Interviewer: A tryptophan on one of the target's helices marks this site, with a loop phenylalanine nearby. The target is DNA polymerase III subunit chi from Malikia, and the binder is an 84-residue minibinder.

Target sequence: MSLQPEVAFHFNVPDPLRYLLRLLRKVRQAGMSALVCVPPDLAHELDQALWTFAPEDFMAHARWDADDAVRAHSPILIADQAVAWPGAEVLVNVLPLPELPPAYAGYRKVVEIVGLDQPGRDAARLRWRAYTAQGHGIKRHDAAAAA

Starting binder: MSEERRREVDEAIREIEREADGIVELIESGKYRENREELDRRRDRLQAKIHFLIQENRDDPEIVAYLLKLYAYARDTYIRVVAN

In silico complex, binder last:
């Protein structure tokens, strides 16, 4: 009877950085915390953009490798792999790996972001099948249709 | 709020004020160019301290508003001088 996280896939995302900024703004407006798993180059861009993106919002964030006090008190953490984060609510996965994110089951929500590149789409299809095999109902969001 | 709790909050606010001022000085002096990683680290620390104190004092809108002003002070300086 353990609760499983809600799983949502956002497909056809043409600009992952801009999409992440909008998504994370909504997560923080809802009062939730997030771990964001991204490749290193996107991690750097996201880190810089979060400070300046929404001047009226307080988008506090840090990298996962920050010292303990900063990590413990940052509601958004940016990492290059999925990790367990006690008390965290949302896992946002942008990593193009075929396996499910480690420790994902400890989150309340998992948000999968899938761009337009074929290797990322292929890996995401494998993760989708793996979530389904674990018994998850998957919500789909077509980012191209949300325009 | 107890007198001890009030002293702790006041001390935390003074620390945040010093950290925000330090970030602004690092930016305006141009010294940030020598170590962008240190600027990022100070930003992260400022953000974490402000977030924690807001959560501890979310029922006091004057404290929350002031903390957000300190955040904006550092961030607006960054936007003006470092980011375009």
């Amino acid at each position: 009877m353990s609760l499983q996280p809600e799983v949502a896939f956002h497909f056809n995302v043409p600009d992952p950085l801009r999409y992440l900024l909008r998504l994370l703004r909504k997560v923080r407006q809802a009062g939730m915390s997030a771990l964001v798993c991204v490749p290193p180059d996107l991690a750097h861009e996201l880190d810089q953009a979060l400070w300046t993106f929404a001047p009226e919002d307080f988008m506090a964030h840090a990298r996962w490798d920050a010292d303990d006090a900063v990590r413990a008190h940052s509601p958004i953490l940016i990492a290059d792999q999925a990790v367990a984060w006690p008390g965290a609510e949302v896992l946002v996965n942008v990593l193009p790996l075929p396996e499910l994110p480690p420790a994902y089951a400890g989150y309340r929500k998992v948000v999968e972001i899938v761009g337009l590149d074929q290797p990322g789409r292929d890996a995401a299809r494998l993760r989708w099948r793996a979530y389904t095999a674990q018994g998850h109902g998957i919500k789909r969001h077509d980012a191209a249709a949300a325009a | 709020m107890s007198e001890e709790r009030r002293r702790e909050v006041d001390e935390a606010i003074r620390e945040i004020e010093r950290e925000a001022d330090g970030i602004v000085e690092l930016i305006e002096s141009g010294k940030y160019r020598e170590n962008r990683e240190e600027l990022d680290r100070r930003r992260d620390r400022l953000q974490a301290k402000i977030h924690f104190l807001i959560q501890e004092n979310r029922d006091d809108p004057e404290i929350v508003a002031y903390l957000l002003k300190l955040y904006a002070y550092a961030r607006d300086t960054y936007i003006r001088v470092v980011a375009n």

How do they meet?

Designer: Every structure and binding effect here is computed, with nothing measured. The binder's second helix runs past the target's Ala60, His61 and Ala62 toward Val70 and His73. Its third helix lies against target Trp51, Thr52, Pro55 and Phe58.

Interviewer: The first step is Ile50Pro, in the binder's second helix. What happens?

Designer: It ranks far lower. Binder Ile50 rests against target Phe58, which proline hardly reaches. Proline also lacks a backbone NH for helical hydrogen bonding, so it probably distorts the helix too.

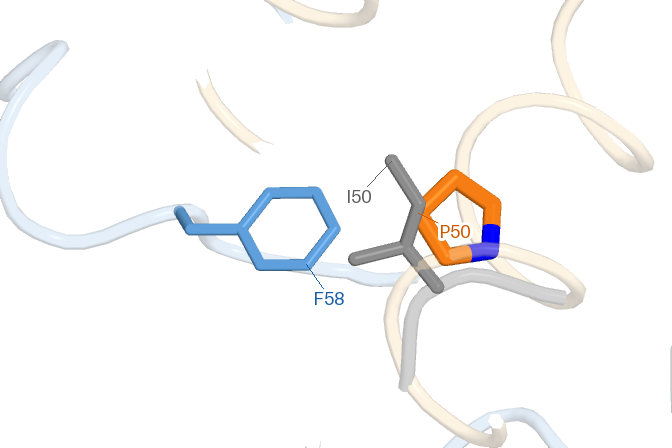
Ile50Pro beside target Phe58, with the old side chain gray, the new one orange and target residues blue. These views use one predicted model apiece and draw its polar contacts as dashes; some don't hold up in repeat predictions, and the text doesn't count them.

Interviewer: What about Gln47Met, on the same helix?

Designer: The calculation strongly disfavors it. Methionine lies against target Trp51, Ala60 and His61 but cannot keep glutamine's hydrogen bond to the His61 backbone. Binder Arg75 also loses its bond to the backbone of target Pro55, so the cost may not be purely local.

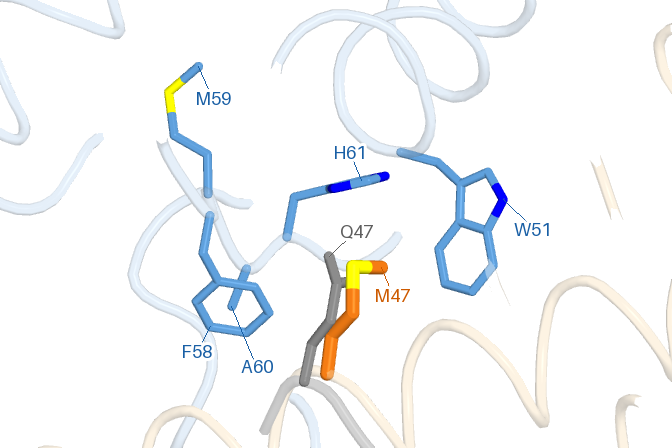
Gln47Met with target Trp51, Phe58, Ala60 and His61.

Interviewer: And Asp44Glu, a turn earlier?

Designer: That is expected to be a stronger binder, and it becomes the working design. Both acids touch target Ala62, but glutamate also makes a salt bridge and a backbone hydrogen bond with target Arg63, probably thanks to its extra carbon. Binder Glu37 now pairs with Arg63 too, and binder Arg41 with target Asp65, despite approaching Arg63's like charge.

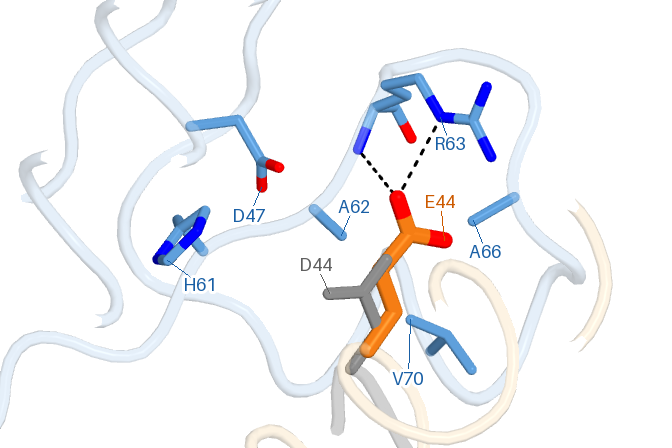
Asp44Glu with target Asp47, Ala62 and Arg63.

Interviewer: How does Gln47Met fare on this background?

Designer: It ranks about level, so glutamine stays. Methionine keeps the packing against target Trp51, Phe58 and Ala60, and exchanges hydrogen bonds to His61 for nonpolar contact. The price of that exchange seems to depend on the surrounding interface.

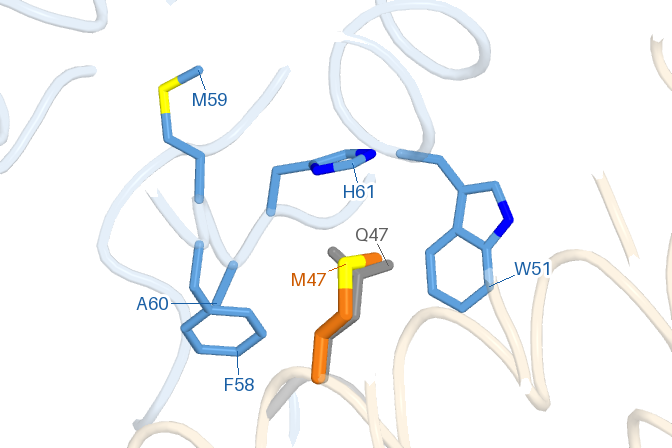
Gln47Met among target Trp51, Phe58, Ala60 and His61.

Interviewer: What does Ala48Val/Ala74Asp do, with one edit on each contacting helix?

Designer: The pair ranks far lower. Binder Ala48 sits against target Val70 and His73, and binder Ala74 against target Trp51, but the variant cannot be placed reliably. Branched valine may crowd its neighbours, or aspartate may be poorly tolerated beside the ring; this step cannot separate them.

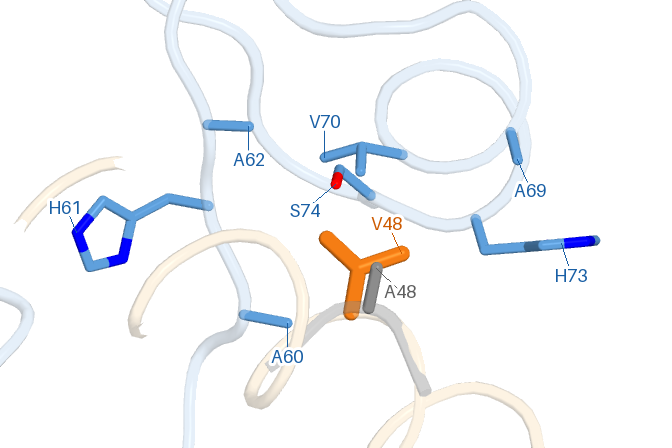
Ala48Val laid onto the earlier design's pose, near target Val70 and His73.

Interviewer: And Ala48Arg alone?

Designer: It is expected to be a much weaker binder. No dependable bound arrangement emerges. I infer that the space by target Val70 and His73 suits a methyl group and cannot house a long, charged chain.

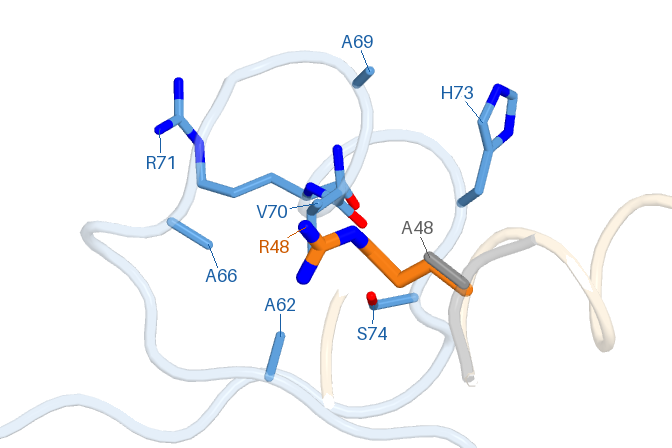
Ala48Arg laid onto the earlier design's pose, near target Ala62, Val70 and His73.

Interviewer: What about Arg45Tyr/Arg75Leu, on the second and third helices?

Designer: The ranking is essentially unchanged, and neither edit is kept. Tyrosine settles against target Val70, which arginine only grazes. Leucine retains contact with target Trp51, Thr52 and Pro55 but drops the hydrogen bond to Thr52's backbone, and binder Tyr71 loses its bond to target Trp51. Gains and losses may cancel.

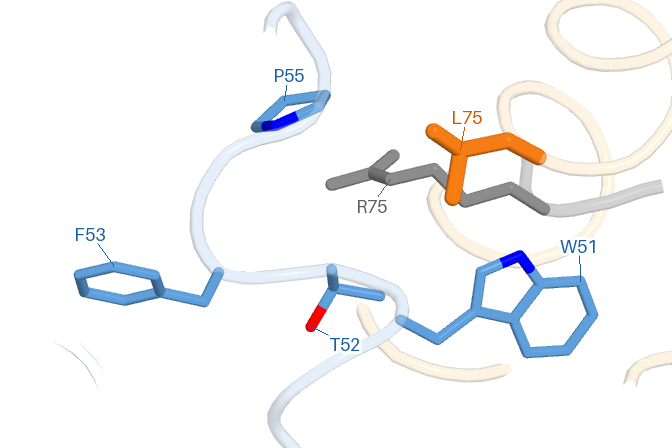
Arg75Leu with target Trp51, Thr52 and Pro55.

Interviewer: How about Ala74Ser, in the third helix?

Designer: The calculation has no real preference, so alanine remains. Serine is small but more polar, and contact with target Trp51 becomes marginal, suggesting that this contact contributes little.

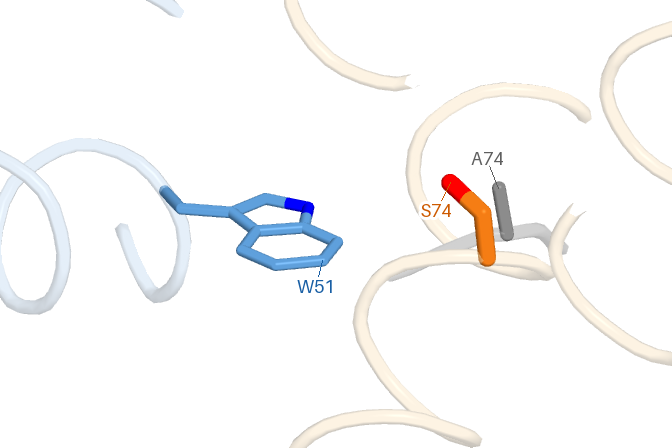
Ala74Ser beside target Trp51.

Interviewer: What comes of Leu46Ala/Ala48Gln, both in the second helix?

Designer: It is heavily disfavored, and its placement is uncertain. Binder Leu46 only brushes target Trp51, though it could support the binder's fold. Crowding by glutamine at target Val70 and His73 would fit the other Ala48 replacements, but either edit could contribute.

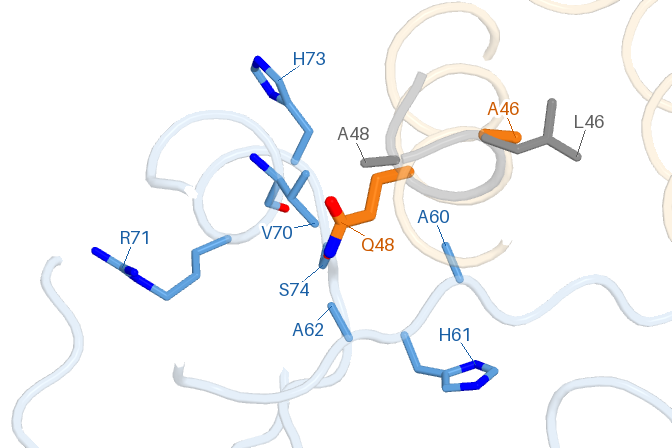
Leu46Ala/Ala48Gln laid onto the earlier design's pose, near target Ala62, Val70 and His73.

Interviewer: And His51Phe/Tyr78Trp, which swaps a ring on each helix?

Designer: This ranks higher and becomes the working design. Phenylalanine keeps histidine's contacts with target Phe58, Ala60 and Pro75 and adds His73, plausibly suiting that largely nonpolar patch. Binder Trp78 stays on target Trp51, giving up tyrosine's contact with Thr52 and hydrogen bond to Gln48. Binder Arg36 now bonds to that glutamine. Neither edit can be credited alone.

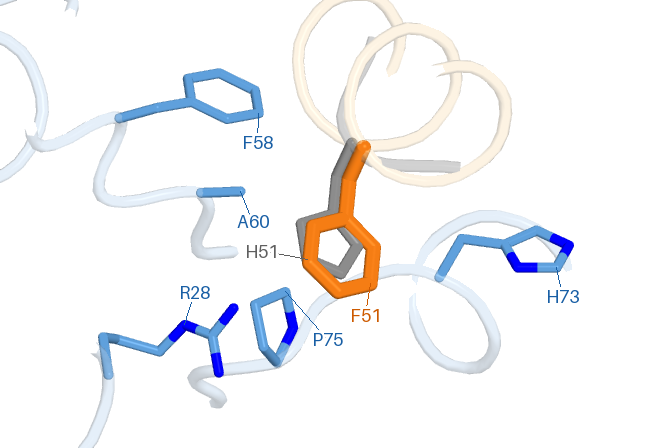
His51Phe with target Phe58, Ala60, His73 and Pro75.

Interviewer: What does Tyr71Arg do in the third helix?

Designer: A much weaker binder is expected. Tyrosine spans target Trp51 and Phe58 and hydrogen-bonds to the Trp51 backbone, whereas arginine keeps only Phe58. Binder Arg43 also loses its salt bridge to target Asp47. A flexible, charged chain seems a poor substitute for a ring between these aromatics.

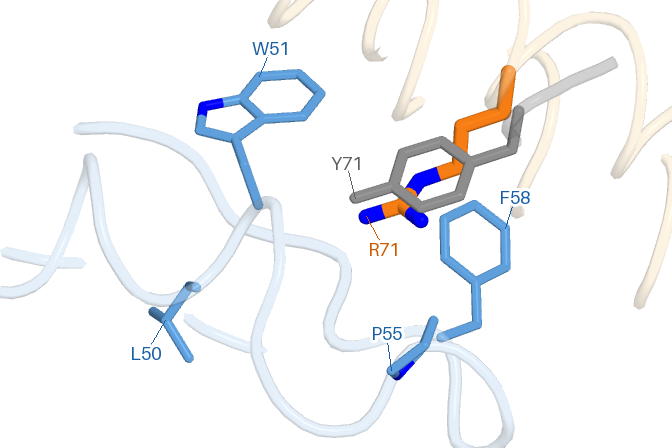
Tyr71Arg with target Trp51, Pro55 and Phe58.

Interviewer: And Arg41Trp, in the second helix?

Designer: It ranks lower. Arginine's salt bridge to target Asp65 disappears, and tryptophan merely skims target Arg63. Removing a positive charge near Arg63 apparently does not repay the lost pairing.

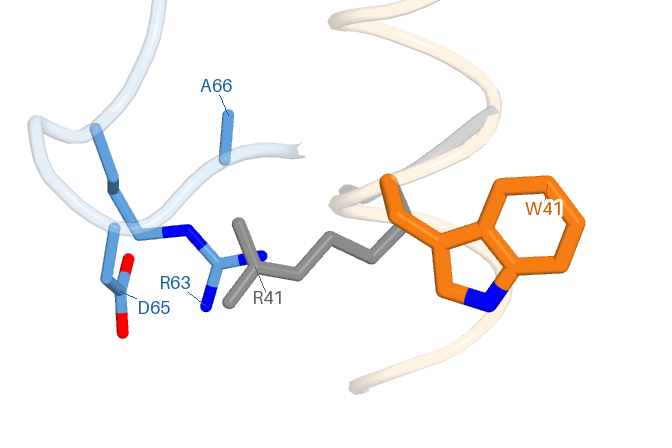
Arg41Trp with target Arg63, Asp65 and Ala66.

Interviewer: How does Gln47Met/Lys69Ser compare?

Designer: The calculation disfavors it. Methionine adds packing against target Trp51 and Phe58 but again forfeits the bond to His61's backbone, and binder Arg43 loses its own bond to that histidine. Binder position 69, in the third helix, has no lasting target contact either way, though an effect on the fold cannot be excluded.

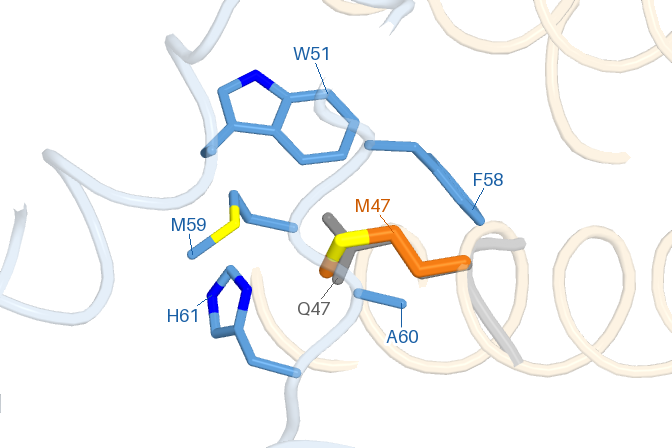
Gln47Met near target Trp51, Phe58, Ala60 and His61.

Interviewer: What about Arg41Tyr?

Designer: It is expected to be a weaker binder. Tyrosine only grazes target Arg63 and Asp67, the bridge to Asp65 is gone, and binder Glu37 stops pairing with Arg63. Both aromatic replacements suggest that charge matters more than bulk here.

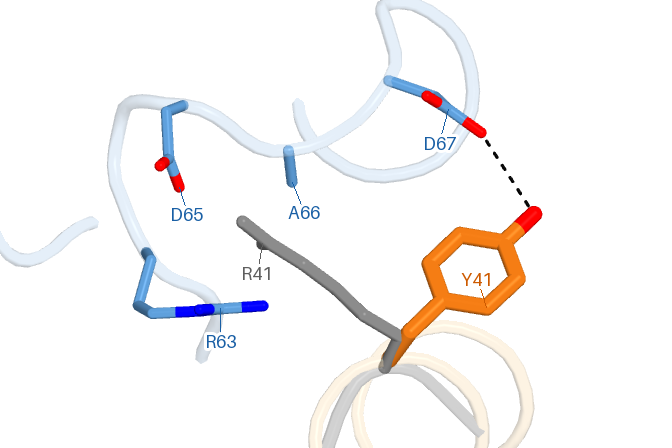
Arg41Tyr with target Arg63, Asp65 and Asp67.

Interviewer: And Arg75Asn, in the third helix?

Designer: That ranks lower. Arginine lies along target Thr52, Phe53 and Pro55, bonding to the backbone of the first two. Asparagine offers just a bond to target Trp51's backbone. Since leucine is tolerated in the earlier pair, lost packing may matter more than lost charge.

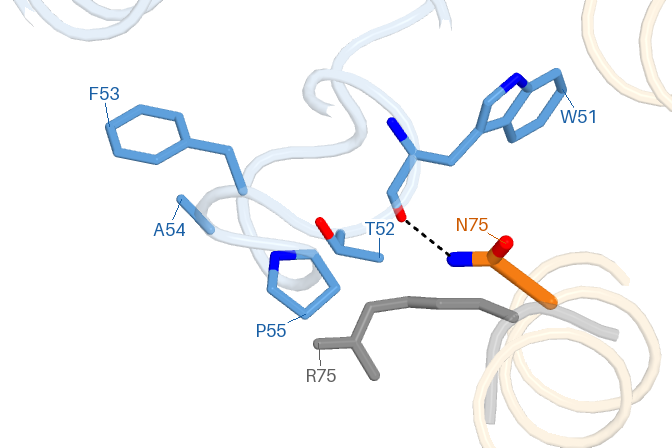
Arg75Asn with target Trp51, Thr52, Phe53 and Pro55.

Interviewer: What happens with Asp40Glu/Glu44Ala, a turn apart in the second helix?

Designer: The pair is disfavored. Binder Glu40 gains a salt bridge to target Arg63 but lacks aspartate's hydrogen bond to target Gln48. Binder Ala44 still touches target Ala62 while losing both links to Arg63. That fits a useful role for glutamate at 44, although the edits are not separated.

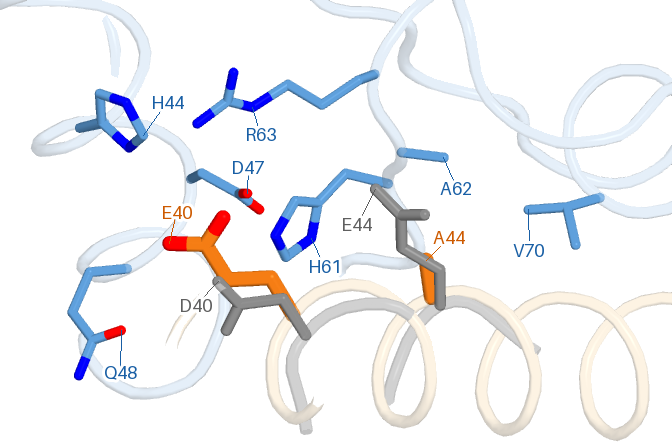
Asp40Glu/Glu44Ala with target Asp47, Gln48, Ala62 and Arg63.

Interviewer: How about Arg43Asn, on that same helix?

Designer: The expectation is a weaker binder. Arginine pairs with target Asp47, hydrogen-bonds to His61 and leans on both His61 and Trp51. Asparagine retains only Trp51, presumably because it is short and uncharged.

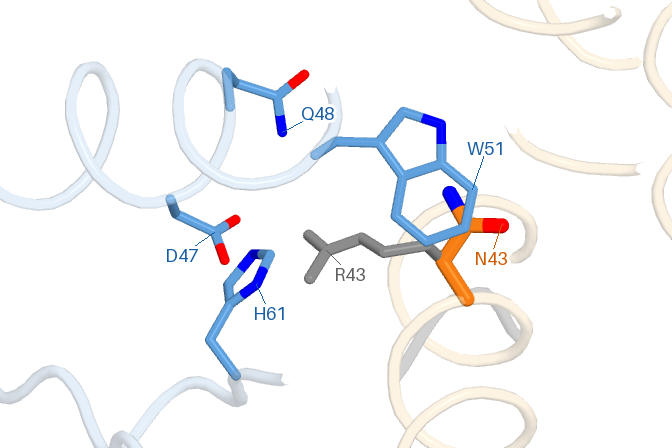
Arg43Asn with target Asp47, Trp51 and His61.

Interviewer: And Asp40Ala/Ala74Met?

Designer: It ranks lower. Alanine removes a negative charge near target Asp47, but target Gln48 loses its hydrogen bonds from binder Asp40 and Arg36. Methionine, like the alanine it replaces, scarcely meets target Trp51. The lost bonds are a plausible cause, though methionine may share the cost.

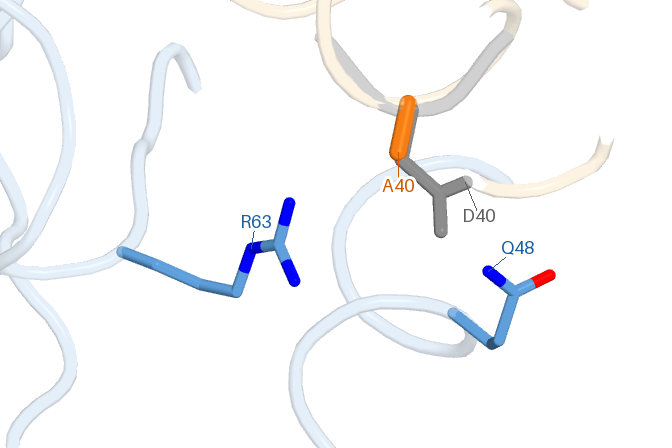
Asp40Ala with target Gln48 and Arg63.

Interviewer: Which design comes out best overall?

Designer: The one carrying Asp44Glu/His51Phe/Tyr78Trp. It ranks far higher than the start, with a confidently predicted interface.

Final binder: MSEERRREVDEAIREIEREADGIVELIESGKYRENREELDRRRERLQAKIFFLIQENRDDPEIVAYLLKLYAYARDTWIRVVAN

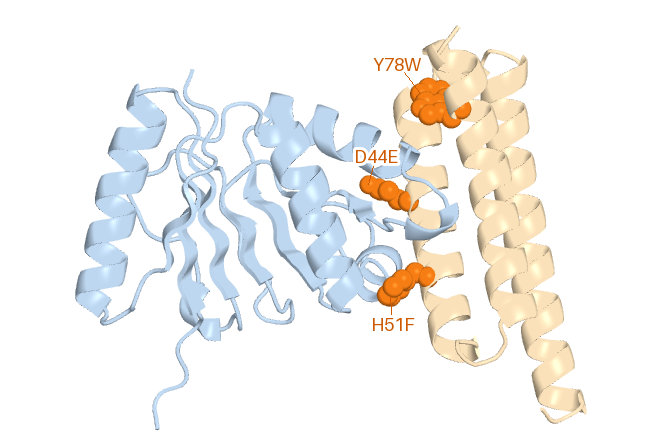
The whole final complex, with the target pale blue, the binder pale orange and the Asp44Glu/His51Phe/Tyr78Trp side chains as orange spheres.

Interviewer: What does this target want from a binder?

Designer: The predictions favor aromatic cover for target Trp51 and Phe58: binder Tyr71 spanning both, plus Phe51 and Trp78, which are supported only as a pair. Binder position 75 seems to need enough side chain to lie along target Thr52 and Pro55.

Beside that patch, they favor polar residues with reach. Binder Glu44 pairs with target Arg63, binder Arg41 with target Asp65, and binder Arg43 with target Asp47. Binder Gln47 bonds to the backbone of target His61, and no design with methionine there ranks higher.

They also favor keeping a small alanine at binder position 48, against target Val70 and His73. The binder changes to avoid are bulk at 48, proline at 50, arginine at 71, aromatic rings at 41 and short asparagine at 43 or 75.